# Changing a Minibinder Against a Gemmatimonas HEAT Repeat Protein

The target is a HEAT repeat domain-containing protein from Gemmatimonas, possibly a single domain of it.

Target sequence: MSVEEWRVFSKGSAIKRTKRRGFLRNVAVALGNAGDPASVPALTSALSDEEPLVRGHAAWAPGRIATSASLDAPRARASVEPVPAVLDEIAAAVSGATGSSPPNRK

Starting minibinder: SEEDLEELEAFIQEFKKEIREAKRKGKKPTVSEVKKNASKKSKKFMKRIGGDEDEEKTLIRFVAKIAEFILRR

In silico complex, binder last:
């Protein structure tokens, strides 16, 4: 299940990793565009994903929903998040500065 | 792809609409029944767009969480 296991299974795993994170990013975008608080539990799960692309979109989407409850999980994630781009998305969501467009990949 | 994203958005919206309509009509399905239906619908959707088994499992997990939220409210 770990990121290290993905690295060990390199070539076929690289294709699957790209498809997986792209699909999960799309799910997060769809949930954020809907703006529906019903999506919060799913987005909360994605905030601890192994891929920073997924985590960043999972922070963006709660910012689009913009309820007090939707922002609880992004706030909690900020204390342990190592990737600056993800921290930027969390900060934008919490401060009400979330853009209407999903973040770009980095 | 953009087409896959649009289809995914439509699928999620239709799924949420179905659950909310059932709840509004006083037909309160159990969380277990809705999760089972979510699994079936997600499998059909993924087959239609050519998604793999890992993507399918991921979608089922997300849709099930959405269903739980709607039913518990």
């Amino acid at each position: 299940m770990s990121v290290e296991e993905w690295r060990v299974f390199s070539k076929g795993s690289a294709i699957k990793r790209t498809k997986r994170r792209g699909f999960l990013r799309n799910v997060a975008v769809a949930l954020g565009n809907a703006g529906d608080p019903a999506s919060v539990p799913a987005l909360t799960s994605a905030l601890s994903d192994e891929e920073p692309l997924v985590r960043g979109h999972a922070a963006w989407a709660p910012g689009r929903i913009a309820t007090s409850a939707s922002l609880d999980a992004p706030r909690a994630r900020a204390s342990v998040e190592p990737v600056p781009a993800v921290l930027d998305e969390i900060a934008a969501a919490v401060s009400g500065a979330t853009g209407s467009s999903p973040p770009n990949r980095k | 792809s953009e087409e896959d994203l649009e289809e995914l958005e439509a699928f999620i919206q239709e799924f949420k609409k179905e659950i909310r309509e059932a709840k509004r009509k006083g037909k309160k399905p159990t969380v277990s029944e809705v999760k089972k239906n979510a699994s079936k619908k997600s499998k059909k959707f993924m087959k239609r767009i050519g998604g793999d088994e890992d993507e399918e499992k991921t979608l089922i997990r997300f849709v099930a969480k959405i269903a739980e939220f709607i039913l518990r409210r």

All structures here are computer models, and all effects on binding are predicted from them rather than measured.

## Mutant 1

The first change is K to M at position 65, in the binder's third helix. The starting design has no reliable placement on the target, so K65 has no known partners. Carrying M65, the binder is predicted to bind more strongly, and this mutant becomes the parent, the design on which further changes are made. M65 rests against target P41, A42 and S45, a small, mostly nonpolar patch that plausibly suits an uncharged side chain better than lysine.

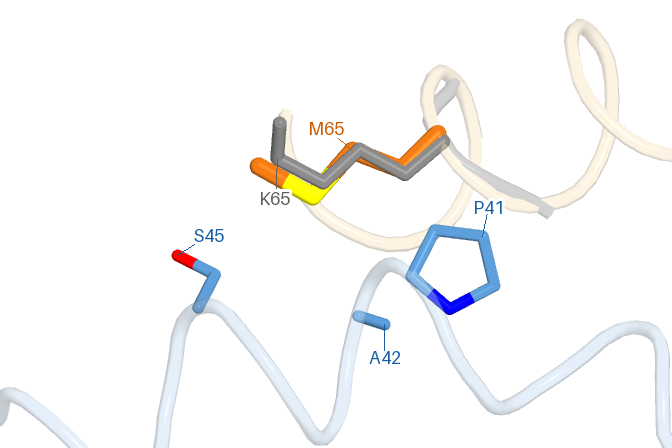
K to M at position 65 beside target P41, A42 and S45, with the old side chain gray, the new one orange and target residues blue. Dashes in these pictures mark polar contacts in a single prediction; a bond that most other predictions lack is treated as absent in the text.

## Mutant 2

Next is F to P at position 69, where the helix 3 ring lies against target P37, A38 and P41. The predicted result is much poorer binding, so the parent stays. The mutant has no dependable pose. Proline lacks a backbone amide hydrogen and likely distorts the helix.

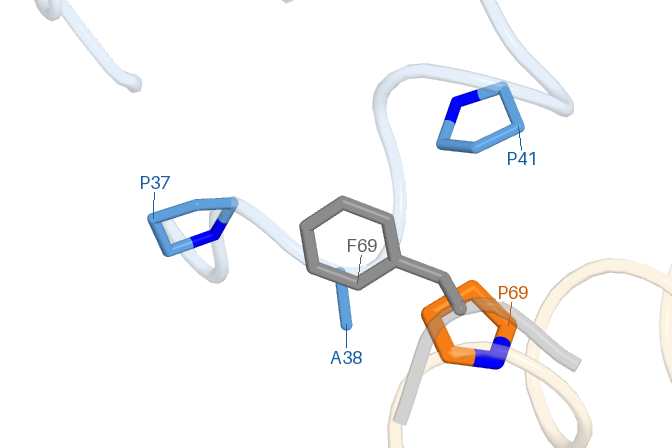
F to P at position 69, with target P37, A38 and P41.

## Mutant 3

In helix 1, the change is L to N at position 8, whose leucine touches target N26 and V27. One would expect this mutant to bind far more weakly than the parent, and it is discarded. Its placement is uncertain. Asparagine is polar and a poor helix former, so it may weaken both the packing and the helix.

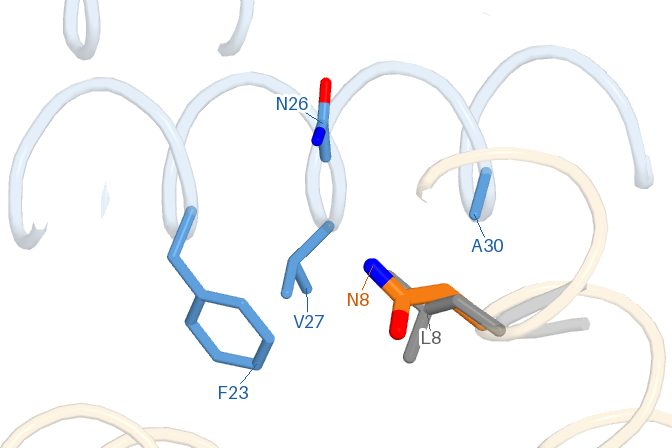
L to N at position 8, overlaid on the parent's pose, with target F23, N26, V27 and A30.

## Mutant 4

A turn earlier comes L to M at position 5, where leucine meets target N26, V29 and A30. Predicted binding suffers, and L5 is kept. No clear pose emerges. Since methionine is also hydrophobic, the site may depend on leucine's compact, branched shape.

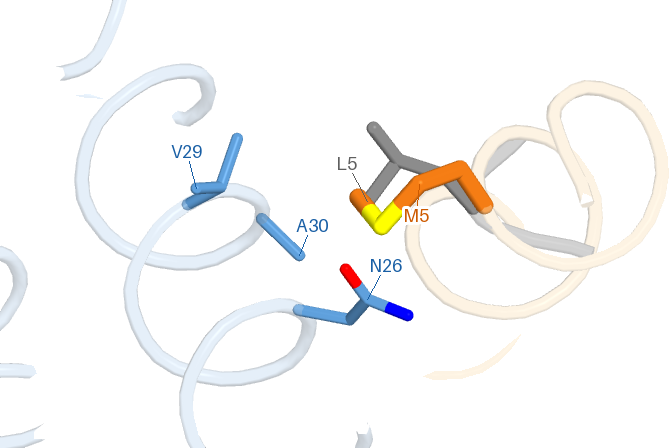
L to M at position 5, with target N26, V29 and A30.

## Mutant 5

The change L to R at position 59 replaces a helix 3 contact with target F23. With R59, the binder is predicted to be much weaker than the parent, which is retained. The model cannot place it with confidence. Burying a charge where leucine covered a nonpolar ring is the likely cost.

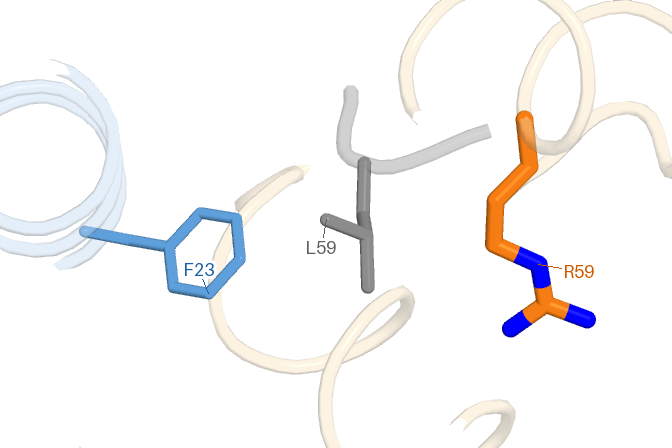
L to R at position 59, overlaid on the parent's pose, with target F23.

## Mutant 6

Nearby is R to L at position 61, whose arginine hydrogen-bonds to target S45. The computed verdict is poorer binding, so R61 remains. The mutant's pose is unsettled. A leucine side chain cannot form that hydrogen bond, which may account for the loss.

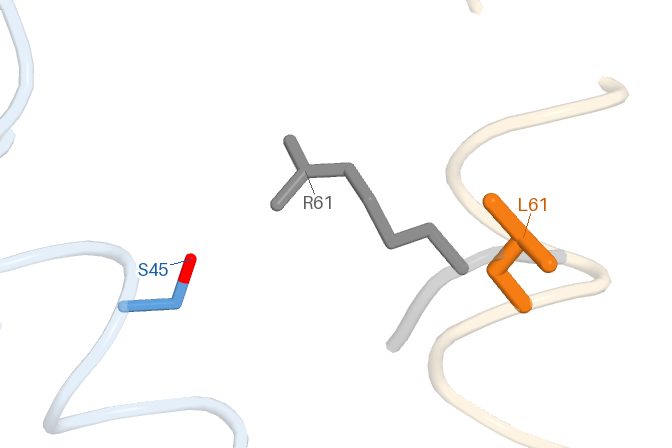
R to L at position 61, with target S45.

## Mutant 7

Now comes L to Y at position 5, again replacing the contact with target N26, V29 and A30. This mutant would be expected to bind more weakly than the parent, and it is set aside. It too lacks a reliable pose. Neither a flexible chain nor an aromatic ring substitutes for leucine, which suggests a preference for shape.

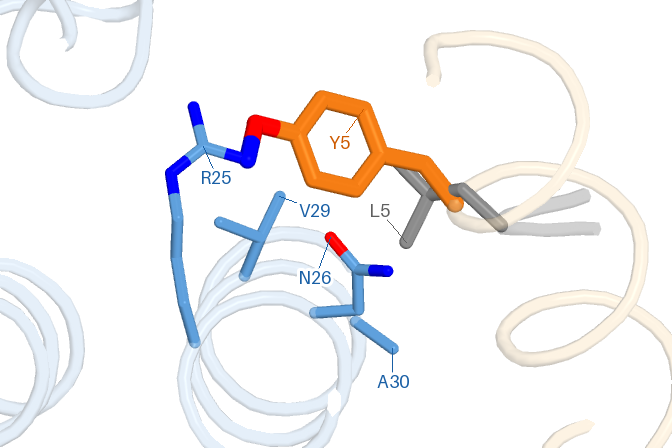
L to Y at position 5, with target R25, N26, V29 and A30.

## Mutant 8

In helix 3, F to N at position 62 replaces a ring lying against target L24, V27 and A42. Binding declines in the prediction, and F62 stays. No trustworthy placement results. A small polar amide probably cannot cover this broad hydrophobic patch.

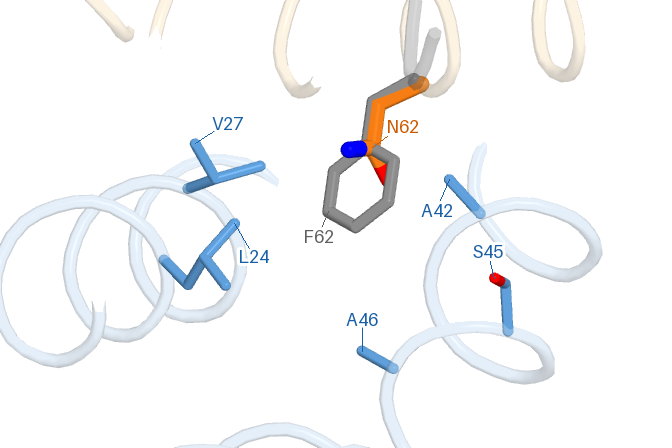
F to N at position 62, with target L24, V27, A42, S45 and A46.

## Mutant 9

The next change is T to R at position 58, where the helix 3 threonine touches target L24. Carrying R58, the binder is modelled as weaker, so the parent is unchanged. The pose becomes uncertain. Arginine may be too bulky here, or be repelled by the nearby target R20.

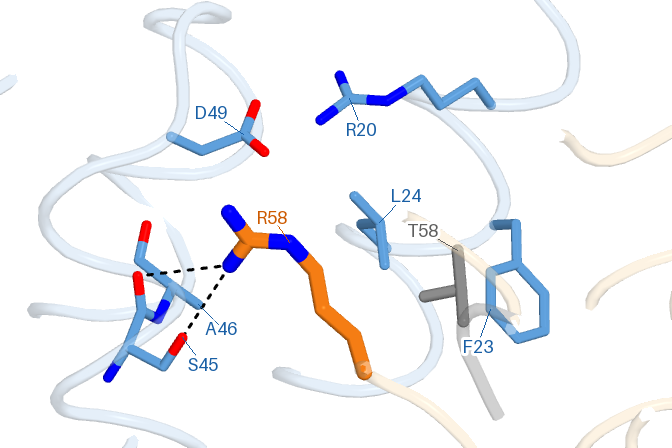
T to R at position 58, with target R20, F23, L24, S45, A46 and D49.

## Mutant 10

In the loop before helix 3, D to E at position 52 alters a residue that forms a salt bridge with target K19. The prediction is much poorer binding, and D52 is retained. The mutant has no settled pose. Because the charge is preserved, side-chain length or loop geometry presumably matters.

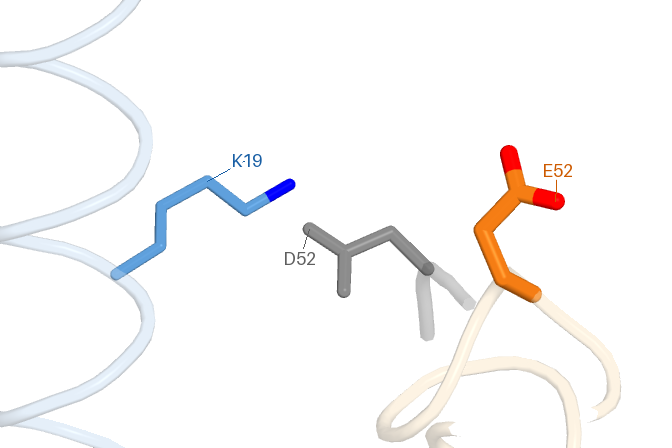
D to E at position 52, overlaid on the parent's pose, with target K19.

## Mutant 11

Next is F to A at position 69, replacing the ring against target P37, A38 and P41. One would expect this mutant to bind more tightly, and it becomes the parent. A69 still touches target A38 and P41, though not P37. A small side chain may let the helix sit closer, and alanine, unlike proline, favors helical structure.

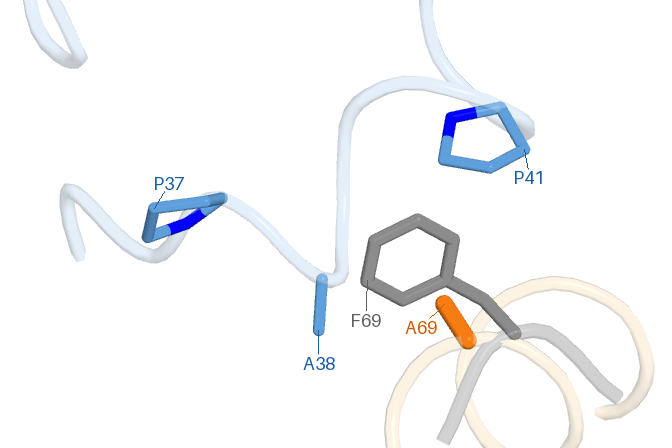
F to A at position 69, with target P37, A38 and P41.

## Mutant 12

In the binder's helix 1, the change is K to R at position 16, whose lysine forms a salt bridge with target D36. Predicted binding is essentially unaffected, so lysine stays. Arginine keeps the bridge and also packs against D36, while binder Q13 and I66 gain contact with target A34 and L31, respectively. Either positive side chain seems sufficient.

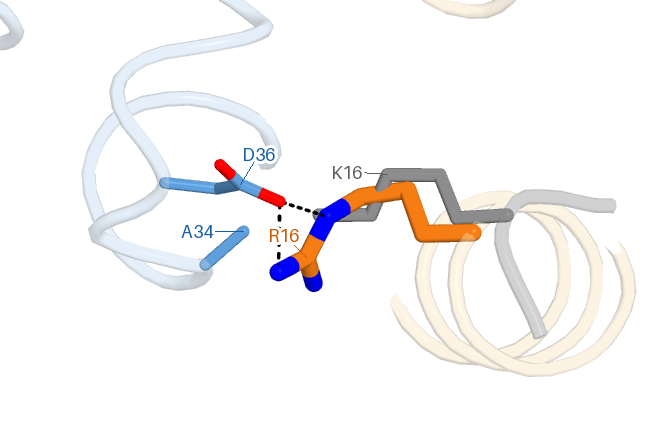
K to R at position 16, with target A34 and D36.

## Mutant 13

Here the change is T to D at position 58, again replacing the threonine against target L24. With D58, the binder is predicted to be much stronger, and it becomes the parent. Aspartate touches the same L24, so the contacts alone do not explain the gain. Attraction to the positive region around target R20 is plausible and fits the opposite effect of arginine.

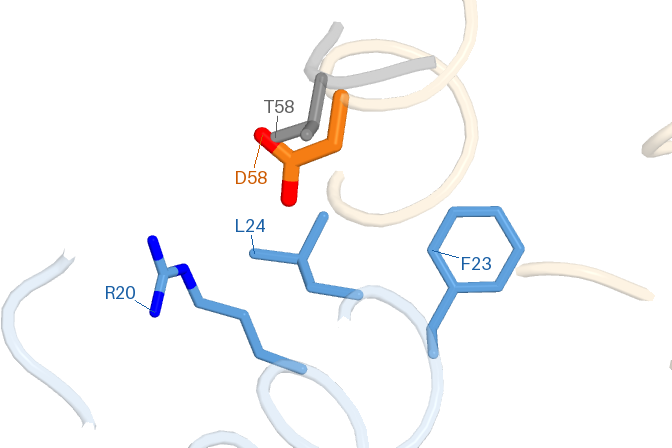
T to D at position 58, with target R20, F23 and L24.

## Mutant 14

In helix 1, E to N at position 9 replaces a residue that lies against target A30 and hydrogen-bonds to target N33. The computed outcome is much poorer binding, so E9 stays. N9 only grazes A30, and the hydrogen bond is gone. The shorter side chain probably cannot reach N33.

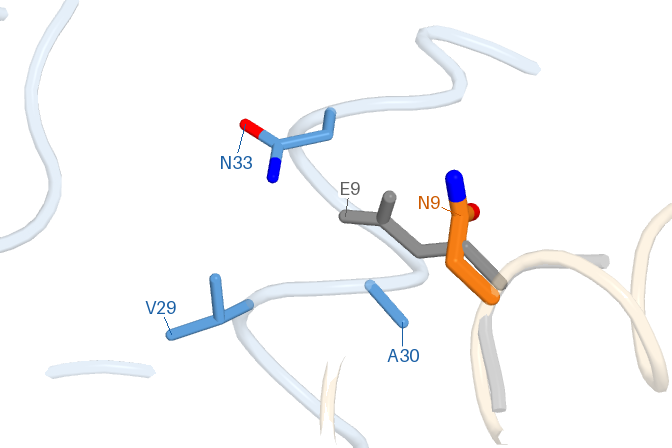
E to N at position 9, with target V29, A30 and N33.

## Mutant 15

The change F to Y at position 62 adds a hydroxyl to the ring now touching target L24, V27, A42 and A46. The mutant is expected to bind about as tightly as the parent, which is kept. Y62 loses V27 but holds the other contacts. Taken with the asparagine result, this suggests that a large ring is what matters.

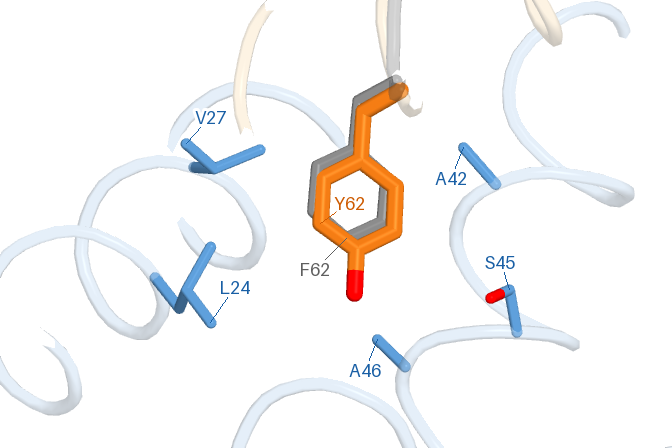
F to Y at position 62, with target L24, V27, A42, S45 and A46.

## Mutant 16

Early in helix 3 comes E to M at position 55, where glutamate touches target F23. Modelled binding hardly moves, and the change is not adopted. M55 reaches target K19 and R20 as well as F23, and binder F45 and I49 also meet F23. The added packing may merely offset the loss of a negative charge near positive target residues.

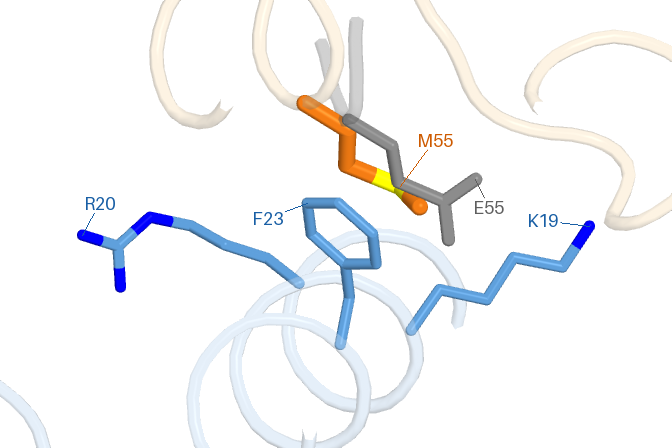
E to M at position 55, with target K19, R20 and F23.

## Mutant 17

The change D to E at position 52 returns in the current parent, where D52 makes only marginal contact with target K19. Carrying E52, the binder is again predicted to be far weaker, and aspartate stays. The pose is once more unreliable. So faint a contact hardly explains the loss; aspartate may instead help shape the binder's loop.

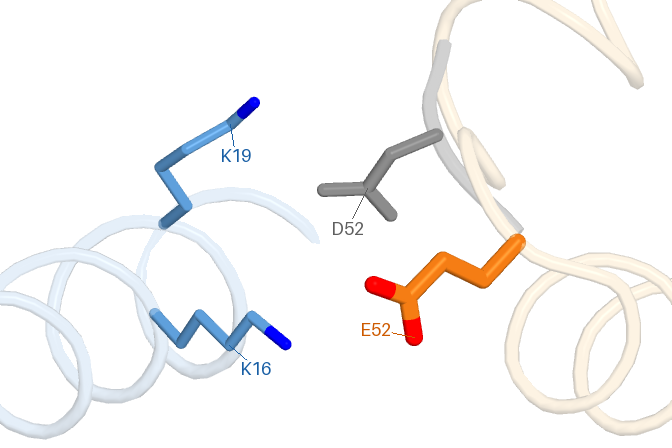
D to E at position 52, overlaid on the parent's pose, with target K16 and K19.

## Mutant 18

Four changes come together: E to D at position 7 and Q to R at position 13 in helix 1, with E to M at position 55 and E to T at position 56 in helix 3. Of the old residues, only E55 steadily touches the target, at F23. The prediction is improved binding, and all four pass into the new parent.

M55 lies against target K19 and F23, while D7, R13 and T56 make no lasting contact. M55 alone made little predicted difference, so no single change can take the credit, and the contacts leave the gain unexplained.

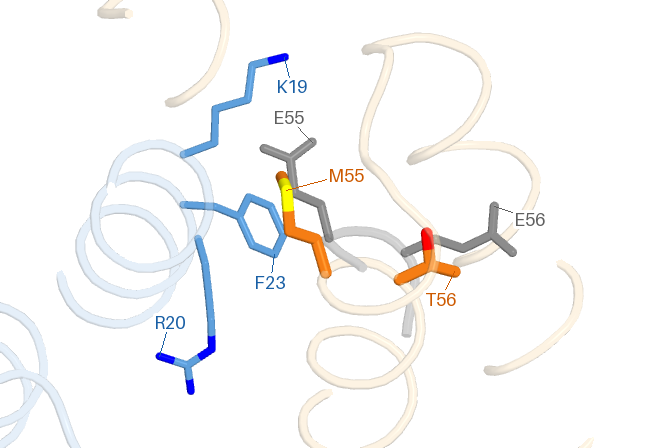
E to M at position 55 and E to T at position 56, with target K19, R20 and F23.

## Mutant 19

In this parent, E to N at position 9 again replaces the glutamate that touches target A30 and hydrogen-bonds to target N33. One would expect far weaker binding, and E9 is kept. N9 packs against A30 but makes no bond to N33, and binder L5 loses its contact with A30. The missing hydrogen bond, common to both N9 mutants, is a likely cause.

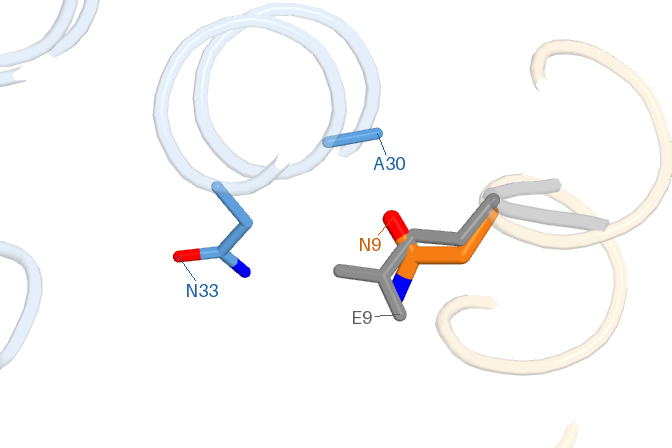
E to N at position 9, with target A30 and N33.

## What the target wants

The best design is mutant 18, which has a confidently modelled interface and is predicted to bind far better than the start.

Final sequence: SEEDLEDLEAFIREFKKEIREAKRKGKKPTVSEVKKNASKKSKKFMKRIGGDEDMTKDLIRFVAMIAEAILRR

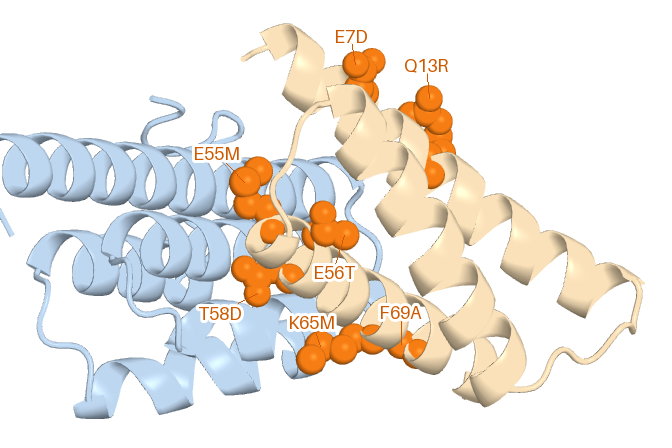
The final complex, with the target pale blue, the binder pale orange and side chains that differ from the start as orange spheres.

The predictions favor a hydrophobic center, built mainly from binder helices 1 and 3. Leucine suits positions 5 and 8, against the target stretch from N26 to A30, and position 59, against target F23. Position 62 favors an aromatic ring, F or Y, over target L24, A42 and A46. Near target P41, methionine suits position 65 and the small alanine suits position 69. Binder I12 and I66 on target L31, M46 on target F23 and I70 on target A38 add packing, though none was varied.

Around this center, the predictions favor matched polar partners: binder E9 for target N33, binder R61 for target S45, and K or R at position 16 for target D36. Aspartate is preferred at loop position 52 and at position 58, which in the final model forms a salt bridge with target R20. Untested salt bridges also join binder E2 to target R105 and binder R20 to target D36.

The changes the predictions disfavor are asparagine at 8, 9 or 62, arginine at 58 or 59, leucine at 61 and proline at 69, along with methionine or tyrosine at 5 and even the conservative glutamate at 52.